# Shaping a minibinder against a thiol peroxidase

Our target is a thiol peroxidase from Burkholderiales, an atypical 2-Cys peroxiredoxin, a kind of enzyme that reduces peroxides. The site is built mostly from loops, which mix hydrophobic side chains, charged groups and exposed backbone. Every structure and binding effect we will consider is computed, not measured.

The target sequence: MTRLTLKGTPVYTEGHLPVVGHEAPKFTLTGKDLVDVGLEQFGMQRKLLNIVPSLEMPTCAASLRRFNDHARQTPGTVVLSISHDLPFATQSRIDAAQLDRVVALSLFRSPHFARAYGVDIVSGPLKGLTARAVLVLDGHNRVLHAQLVREITDEPDYALAAAALTRSC

Our starting point, a helical minibinder of 83 residues: GEAELDRIAAVKINTFWAAIAPAHGGTLDDYFVFARDPRARRLARRWVRGVFGDDPDLREFERASRELRRYIAEFAERRRRAR

A model of the two together, with the target as the first chain:
């Protein structure tokens, strides 16, 4: 178990984030219009995985805009926003904010993702949701950057994520 | 007001439904019934106050979460059995 906090209160997750240098676990999640979306569909693009408990949490929404802006400045990249939120709820937020580099992916029918990525919250008021994590994958889906956000209400390290997205090799 | 809290609670219900109900046979059609359920909305509103409240009560926040998860599971199972 990994110990995190929610406004200072202990929260625990099971498993571990994928390790930098290793291939990320494969997945099939649910995109808009309830279409299955596999990790391999993004080809050789660099992928930023923005894993959040829910986009309805304020700092989660702020992060998504920041990551969209970074991806707009970096050709060959895409942001995958991943949460249990149902696809229509997430897509409505993305459309309203005009986040054109974000693909919304729902865990609602993908029960193994949170454990495979070590983000499943197993205690406290957020039990059943995911922790906050940011991963950056290269074109071969190897992990370039991995951050588990230790205080769930904090923002991730944008500079390290952006550096991983823009690294020339 | 109470109408604004209802709107926020309805949005928050979707995340917990999606996390819990499929394991208990809950479907997307069941979600649209659940999202209008008064008890589900009350529980979600209590949870929302724990996240966004001016003076959050963390024990009440956790109780609301536990009750909502339990109610989702029960609701989904009742819907499954009725099919």
């Amino acid at each position: 178990m990994t110990r995190l906090t929610l406004k200072g209160t202990p929260v625990y997750t099971e498993g571990h984030l994928p390790v930098v240098g290793h291939e990320a676990p494969k997945f099939t999640l649910t995109g808009k219009d309830l279409v299955d979306v596999g990790l391999e569909q993004f080809g050789m693009q660099r992928k930023l995985l923005n894993i959040v408990p829910s986009l309805e949490m304020p700092t989660c929404a702020a992060s998504l805009r920041r990551f969209n802006d970074h991806a707009r400045q970096t050709p060959g990249t895409v942001v995958l926003s991943i949460s249990h939120d149902l696809p229509f709820a997430t897509q409505s937020r993305i459309d309203a904010a005009q986040l054109d580099r974000v693909v919304a992916l729902s865990l609602f029918r993908s029960p193994h993702f949170a454990r495979a990525y070590g983000v499943d919250i197993v205690s406290g008021p957020l039990k059943g949701l995911t922790a906050r994590a940011v991963l950056v994958l290269d074109g071969h889906n190897r992990v370039l950057h991995a951050q588990l956000v230790r205080e769930i209400t904090d923002e991730p390290d944008y500079a390290l994520a952006a550096a991983a997205l823009t690294r020339s090799c | 007001g109470e109408a604004e809290l209802d709107r926020i609670a309805a949005v928050k219900i979707n995340t917990f439904w999606a996390a819990i109900a499929p394991a208990h046979g809950g479907t997307l059609d069941d979600y649209f019934v659940f999202a209008r359920d008064p008890r589900a909305r009350r529980l979600a509103r209590r949870w929302v106050r724990g996240v966004f409240g001016d003076d959050p009560d963390l024990r009440e926040f956790e109780r609301a979460s536990r009750e909502l998860r339990r109610y989702i599971a029960e609701f989904a199972e009742r819907r499954r059995r009725a099919r």

Each design modifies the best binder so far, which we call the template.

## 1. R69→F

We begin in binder helix 4, where R69 lies against target K127 although both are positive. The R69→F variant is predicted to be a far weaker binder than the template. It cannot be placed reliably on the target, so we can only guess that this position suits a long polar side chain better than a ring.

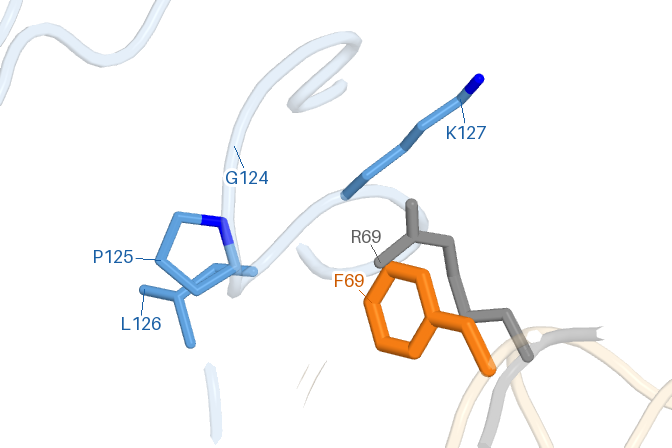
R69→F, with the old side chain gray, the new one orange, and target G124, P125, L126 and K127 blue. Only one of the repeated predictions is pictured each time, with dashes for its possible hydrogen bonds; only those that persist from model to model count as bonds in the text.

## 2. I8→K

In helix 1, binder I8 makes no consistent contact with the target. Applied to the template, I8→K greatly favors predicted binding, and we keep it. The lysine only grazes target E56. Attraction to that glutamate may help, as may replacing an exposed hydrophobic group, but so light a contact hardly explains the size of the gain.

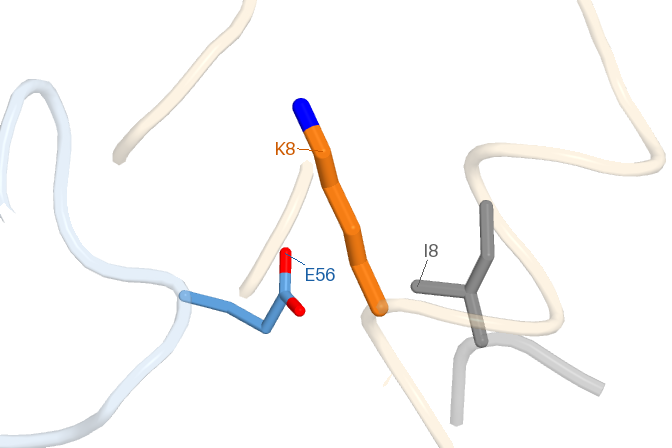
I8→K beside target E56.

## 3. T15→W + W47→V

Binder T15, in helix 1, hydrogen-bonds to target S54 and D85 and touches H84 and L129. Binder W47, in helix 3, bonds to the backbone of target P125 and rests on L126. Bearing both substitutions, the binder is expected to bind far less strongly. No dependable complex emerges. Tryptophan may crowd a tight polar site, and valine cannot supply the indole's hydrogen bond, but we cannot separate their effects.

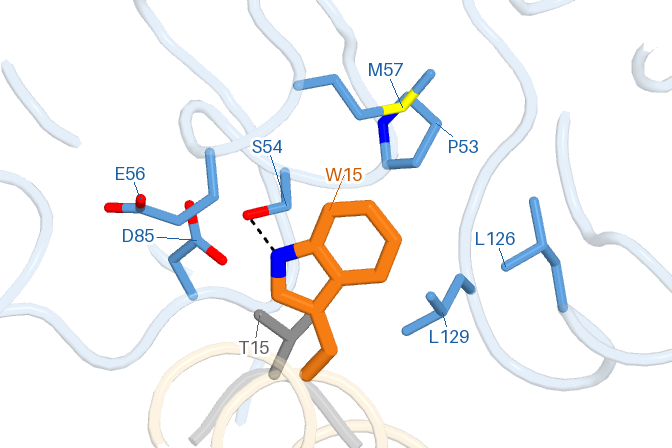
T15→W among target S54, D85, L126 and L129.

## 4. S65→M

Binder S65, in helix 4, sits against target P125 and hydrogen-bonds to its backbone. The S65→M variant is a far weaker binder in the prediction. Its placement is uncertain, plausibly because methionine gives up the hydroxyl and demands more room beside the target loop.

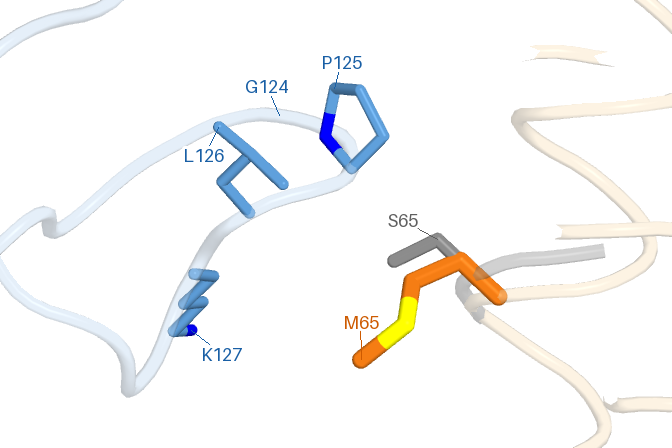
S65→M beside target G124, P125, L126 and K127.

## 5. F16→M

Back in helix 1, binder F16 leans on target L129. The F16→M substitution strongly disfavors modelled binding. Methionine still reaches L129, while binder K12 loses a hydrogen bond to target S54 and binder L28 gains contact with target F88. Perhaps the rigid ring braces this region in a way a flexible chain cannot.

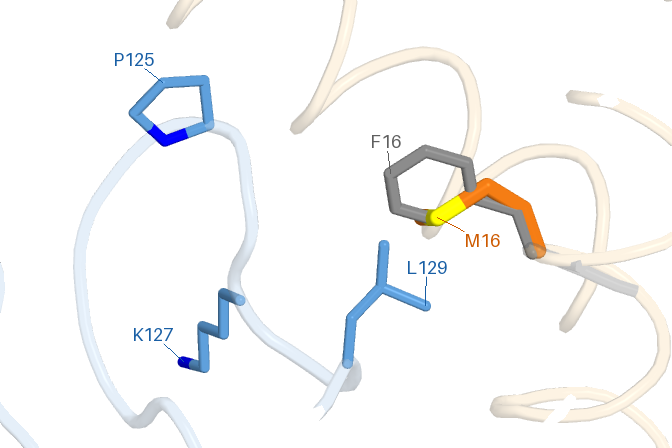
F16→M near target P125, K127 and L129.

## 6. A18→S + F52→L + F61→A

Now helices 1, 3 and 4 change together. Binder A18 touches target H84, L86 and F108; binder F52 meets target P58; and binder F61 covers target L6 and P125. With these substitutions, the binder is predicted to bind more strongly, and it becomes our template.

S18 adds a hydrogen bond to the backbone of target H84 but leaves F108, L52 reaches target M57 as well as P58, and A61 retains only target P125. Binder P22 and L58 take up target F108 and L6, respectively. Shedding bulky rings may let the helices settle better, though no single substitution can claim the credit.

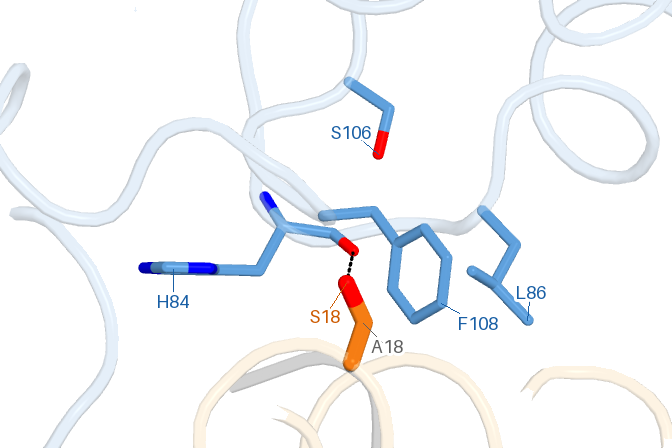
A18→S with target H84, L86, S106 and F108.

## 7. V11→R + L52→F

Binder V11, in helix 1, touches target E56, and binder L52 rests on target M57 and P58. The V11→R + L52→F variant is about level with the template in predicted binding, so the template stays. F52 touches the same partners. R11 forms a salt bridge with target E56 and approaches the positive target R93, just as binder R7 gives up both interactions. One arginine seems simply to replace another.

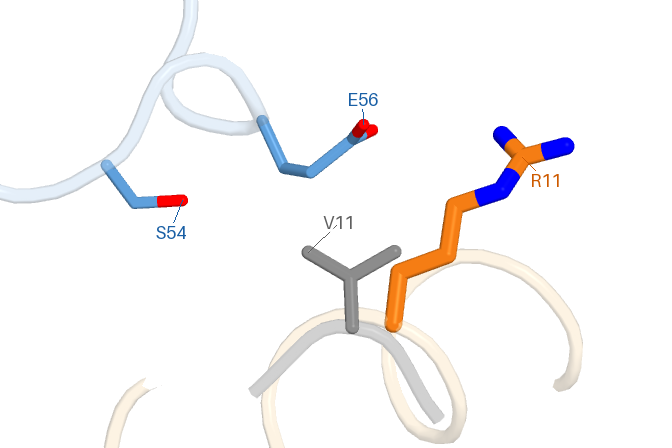
V11→R beside target S54 and E56.

## 8. T15→I + F16→Y + L28→F

Recall that binder T15 bonds to target S54 and D85, and binder F16 touches target L129. In helix 2, binder L28 meets target L34, L86 and F88. Applied together, these substitutions disfavor computed binding.

Y16 gains hydrogen bonds to the target backbone at P125 and K127, and F28 reaches target F108. However, I15 loses the threonine's hydrogen bonds, and helix 4 loses contacts with target L6 and P125. A nonpolar group against target D85 is a plausible cost, although it is not isolated here.

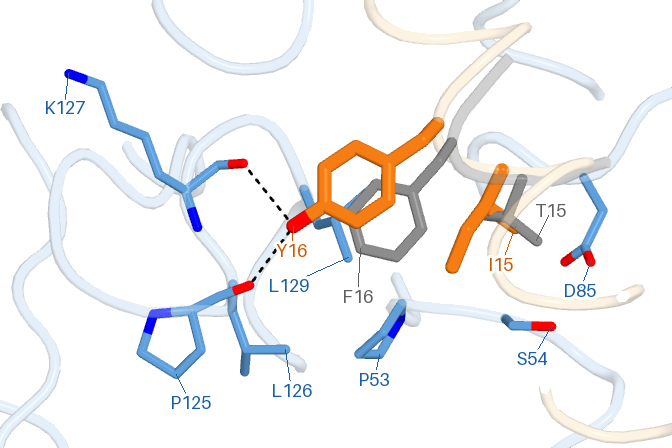
T15→I + F16→Y among target S54, D85, P125, K127 and L129.

## 9. S18→H + R69→Q

Binder S18 bonds to the backbone of target H84 and touches L86, while binder R69 lies along target K127. Carrying both substitutions, the binder is expected to bind much less strongly. H18 trades target H84 for F108, Q69 bonds to the backbone of target K127, and binder T15 loses its hold on target S54. Histidine may push helix 1 out of position, or the arginine may be missed, or both.

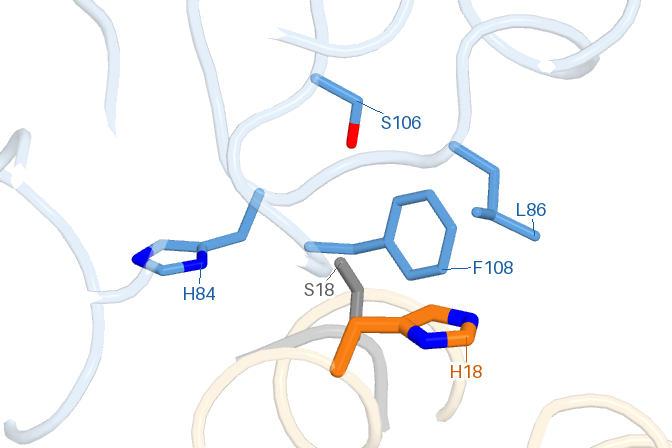
S18→H with target H84, L86, S106 and F108.

## 10. K12→N

Binder K12, in helix 1, only brushes target S54, E56 and M57. The K12→N variant is essentially no different in predicted binding, and we leave it behind. Asparagine skims S54 and E56, while binder T15 loses its bond to target S54 but settles against D85. These small shifts may offset each other.

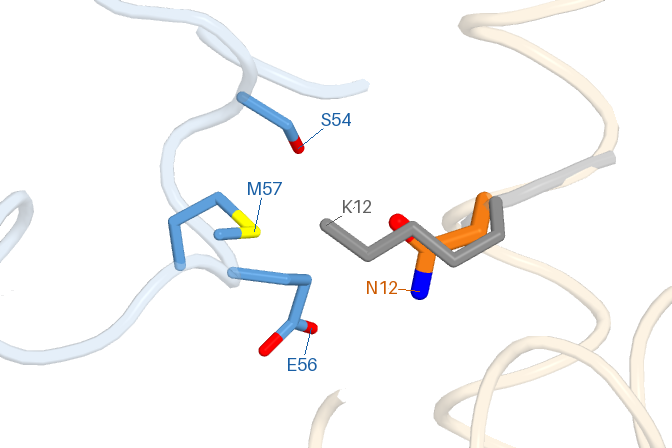
K12→N near target S54, E56 and M57.

## 11. V51→F

Binder V51, in helix 3, hydrogen-bonds through its backbone to target K7. Applied to the template, V51→F is computed to be roughly binding-neutral and is not kept. The backbone bond survives, and the ring reaches target L6, M57 and L126. Yet binder T15 parts from target S54, and binder W47 loses packing against target P125, which may cancel the benefit.

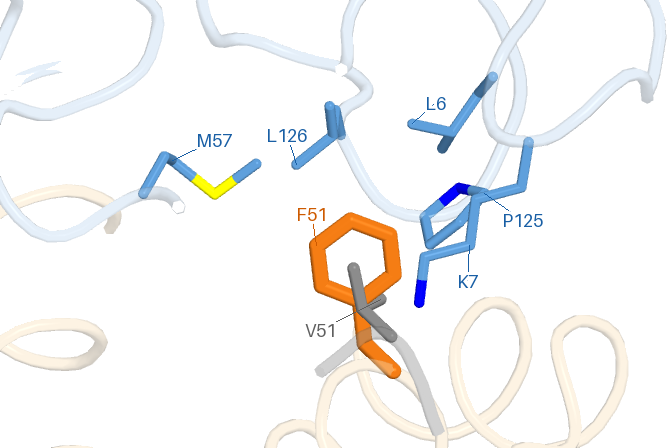
V51→F among target L6, K7, M57 and L126.

## 12. F16→L

We return to binder F16 and its contact with target L129. Bearing F16→L, the binder is predicted to bind less strongly. Leucine scarcely reaches target K127 and L129. Binder R7 also loses its salt bridge to target E56, and binder T15 its bond to target S54. As with methionine, hydrophobicity alone seems insufficient.

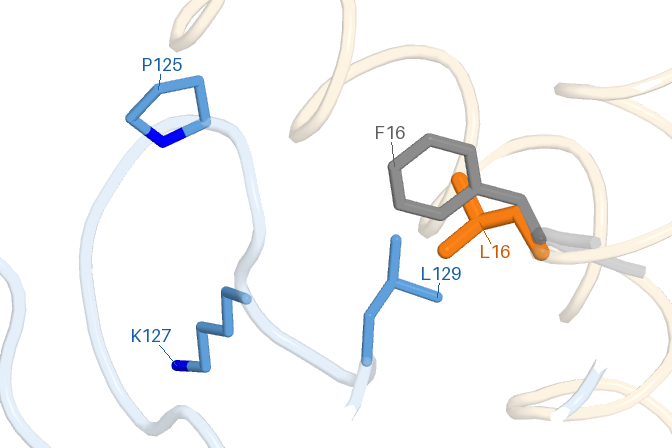
F16→L near target P125, K127 and L129.

## 13. F16→H + L52→F

Here binder F16, on target L129, changes along with binder L52, on target M57 and P58. This variant is a weaker binder than the template in the prediction. H16 keeps target L129 and bonds to the backbone of K127, and F52 keeps the leucine's partners, but binder T15 again loses its bond to target S54. Given the other substitutions at position 16, the smaller, more polar ring is the likelier cause.

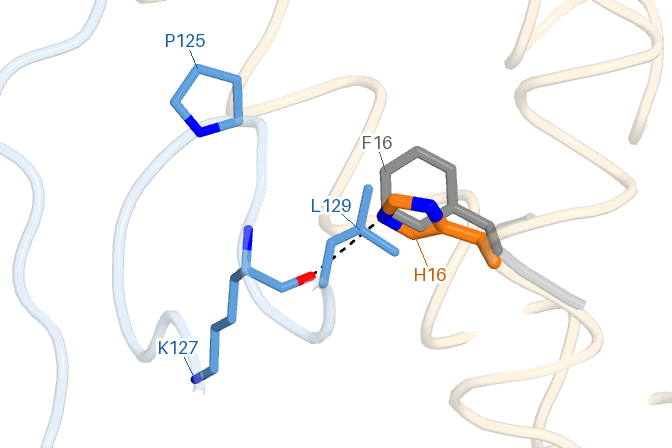
F16→H near target P125, K127 and L129.

## 14. V11→Q + K12→I

Binder V11 rests on target E56, and its neighbor K12 lightly touches target S54, E56 and M57. Together, V11→Q + K12→I favor predicted binding, giving us a new template. Q11 keeps the E56 contact and hydrogen-bonds to target D85, while I12 has no lasting partner. Binder K8 now sits against target E56, and binder V51 and P56 gain target M57 and K7, respectively. The glutamine's bond is an appealing explanation, but neither substitution is tested alone.

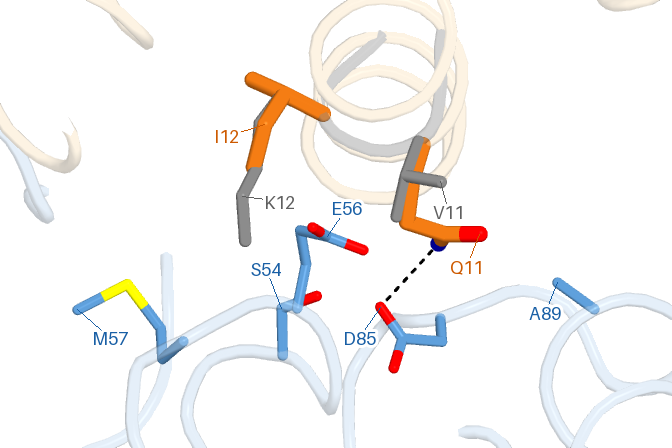
V11→Q + K12→I with target S54, E56, M57 and D85.

## 15. F32→K + E62→D

Binder F32, in helix 2, touches target F88, and binder E62, in helix 4, lies over target G124 and P125. With both substitutions, modelled binding strength is about unchanged, and the template stands. D62 preserves the glutamate's contacts, whereas K32 finds no steady partner and binder L28 also leaves target F88. That part of the contact with F88 may be dispensable.

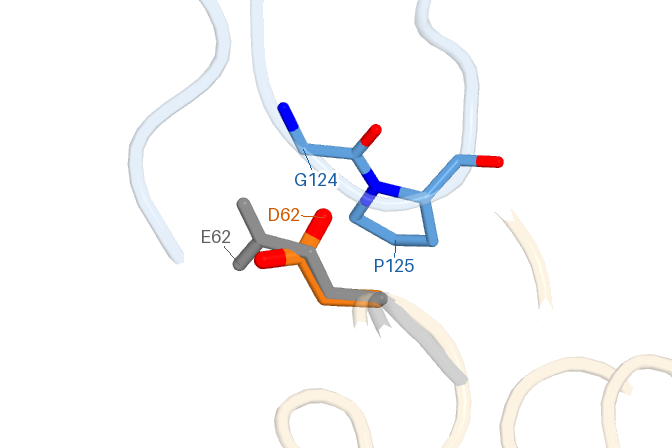
E62→D beside target G124 and P125.

## 16. T15→I + A61→V + R69→E

Binder T15 bonds to target S54 and D85, while binder A61 and R69 touch target P125 and K127, respectively. The triple variant is predicted to be a far weaker binder. We have no trustworthy bound structure to inspect. Glutamate might look like a natural partner for target K127, but any such benefit is outweighed, and positions 15 and 69 have both figured in earlier losses.

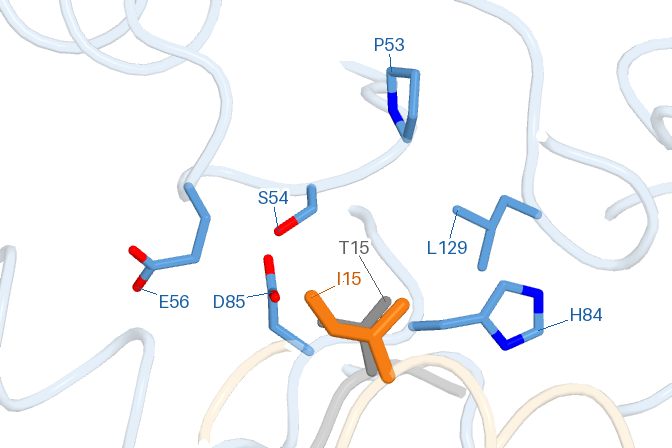
T15→I among target S54, H84, D85 and L129.

## 17. S18→A

Binder S18 touches target H84 and L86 and bonds to the H84 backbone. Restoring alanine is about binding-neutral in the prediction, so serine stays. A18 keeps both neighbors without the hydrogen bond. That bond apparently adds little, which suggests that the gain in design 6 owes more to its other substitutions.

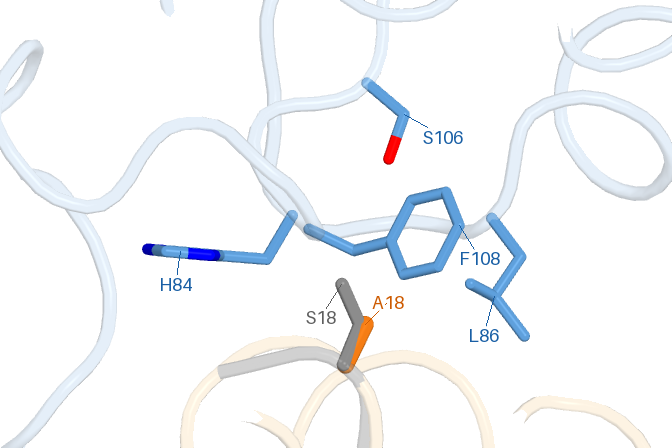
S18→A with target H84, L86, S106 and F108.

## What this target wants

The best binder overall is design 14, which carries I8→K + V11→Q + K12→I + A18→S + F52→L + F61→A. It is predicted to bind far more strongly than the start, with a confidently modelled interface.

Its sequence: GEAELDRKAAQIINTFWSAIAPAHGGTLDDYFVFARDPRARRLARRWVRGVLGDDPDLREAERASRELRRYIAEFAERRRRAR

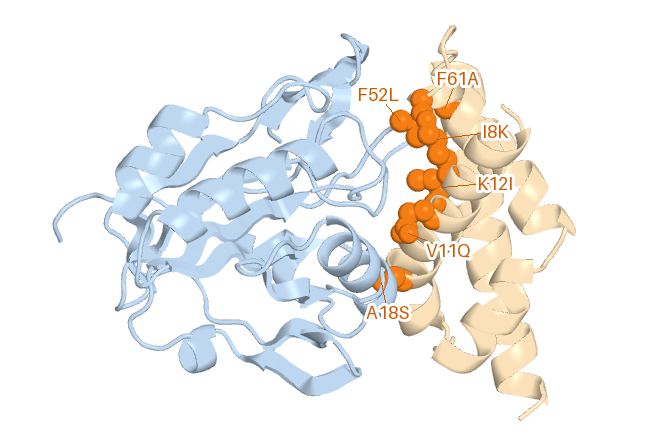
The final complex, with the target pale blue, the binder pale orange, and side chains that differ from the start as orange spheres.

Along binder helix 1, the predictions favor lysine at position 8 near target E56, threonine at 15 bonding to target S54 and D85, and phenylalanine at 16 against target L129. They also favor glutamine at 11, reaching target D85, when paired with isoleucine at 12. Position 18 accepts a small residue, either serine or alanine.

Around the target loop from G124 to K127, the favored binder keeps W47 and S65, which bond to the backbone of target P125, and R69, despite its like-charged neighbor. The evidence for W47 comes only from a combined change, as does that for the smaller L52 and A61. Binder N14, L28 and Y31 cover target L86, though none is varied alone.

The predictions argue against bulk at binder position 65, phenylalanine at 69, and replacing T15 or F16. And extra contacts need not raise predicted affinity when they come at the expense of existing ones.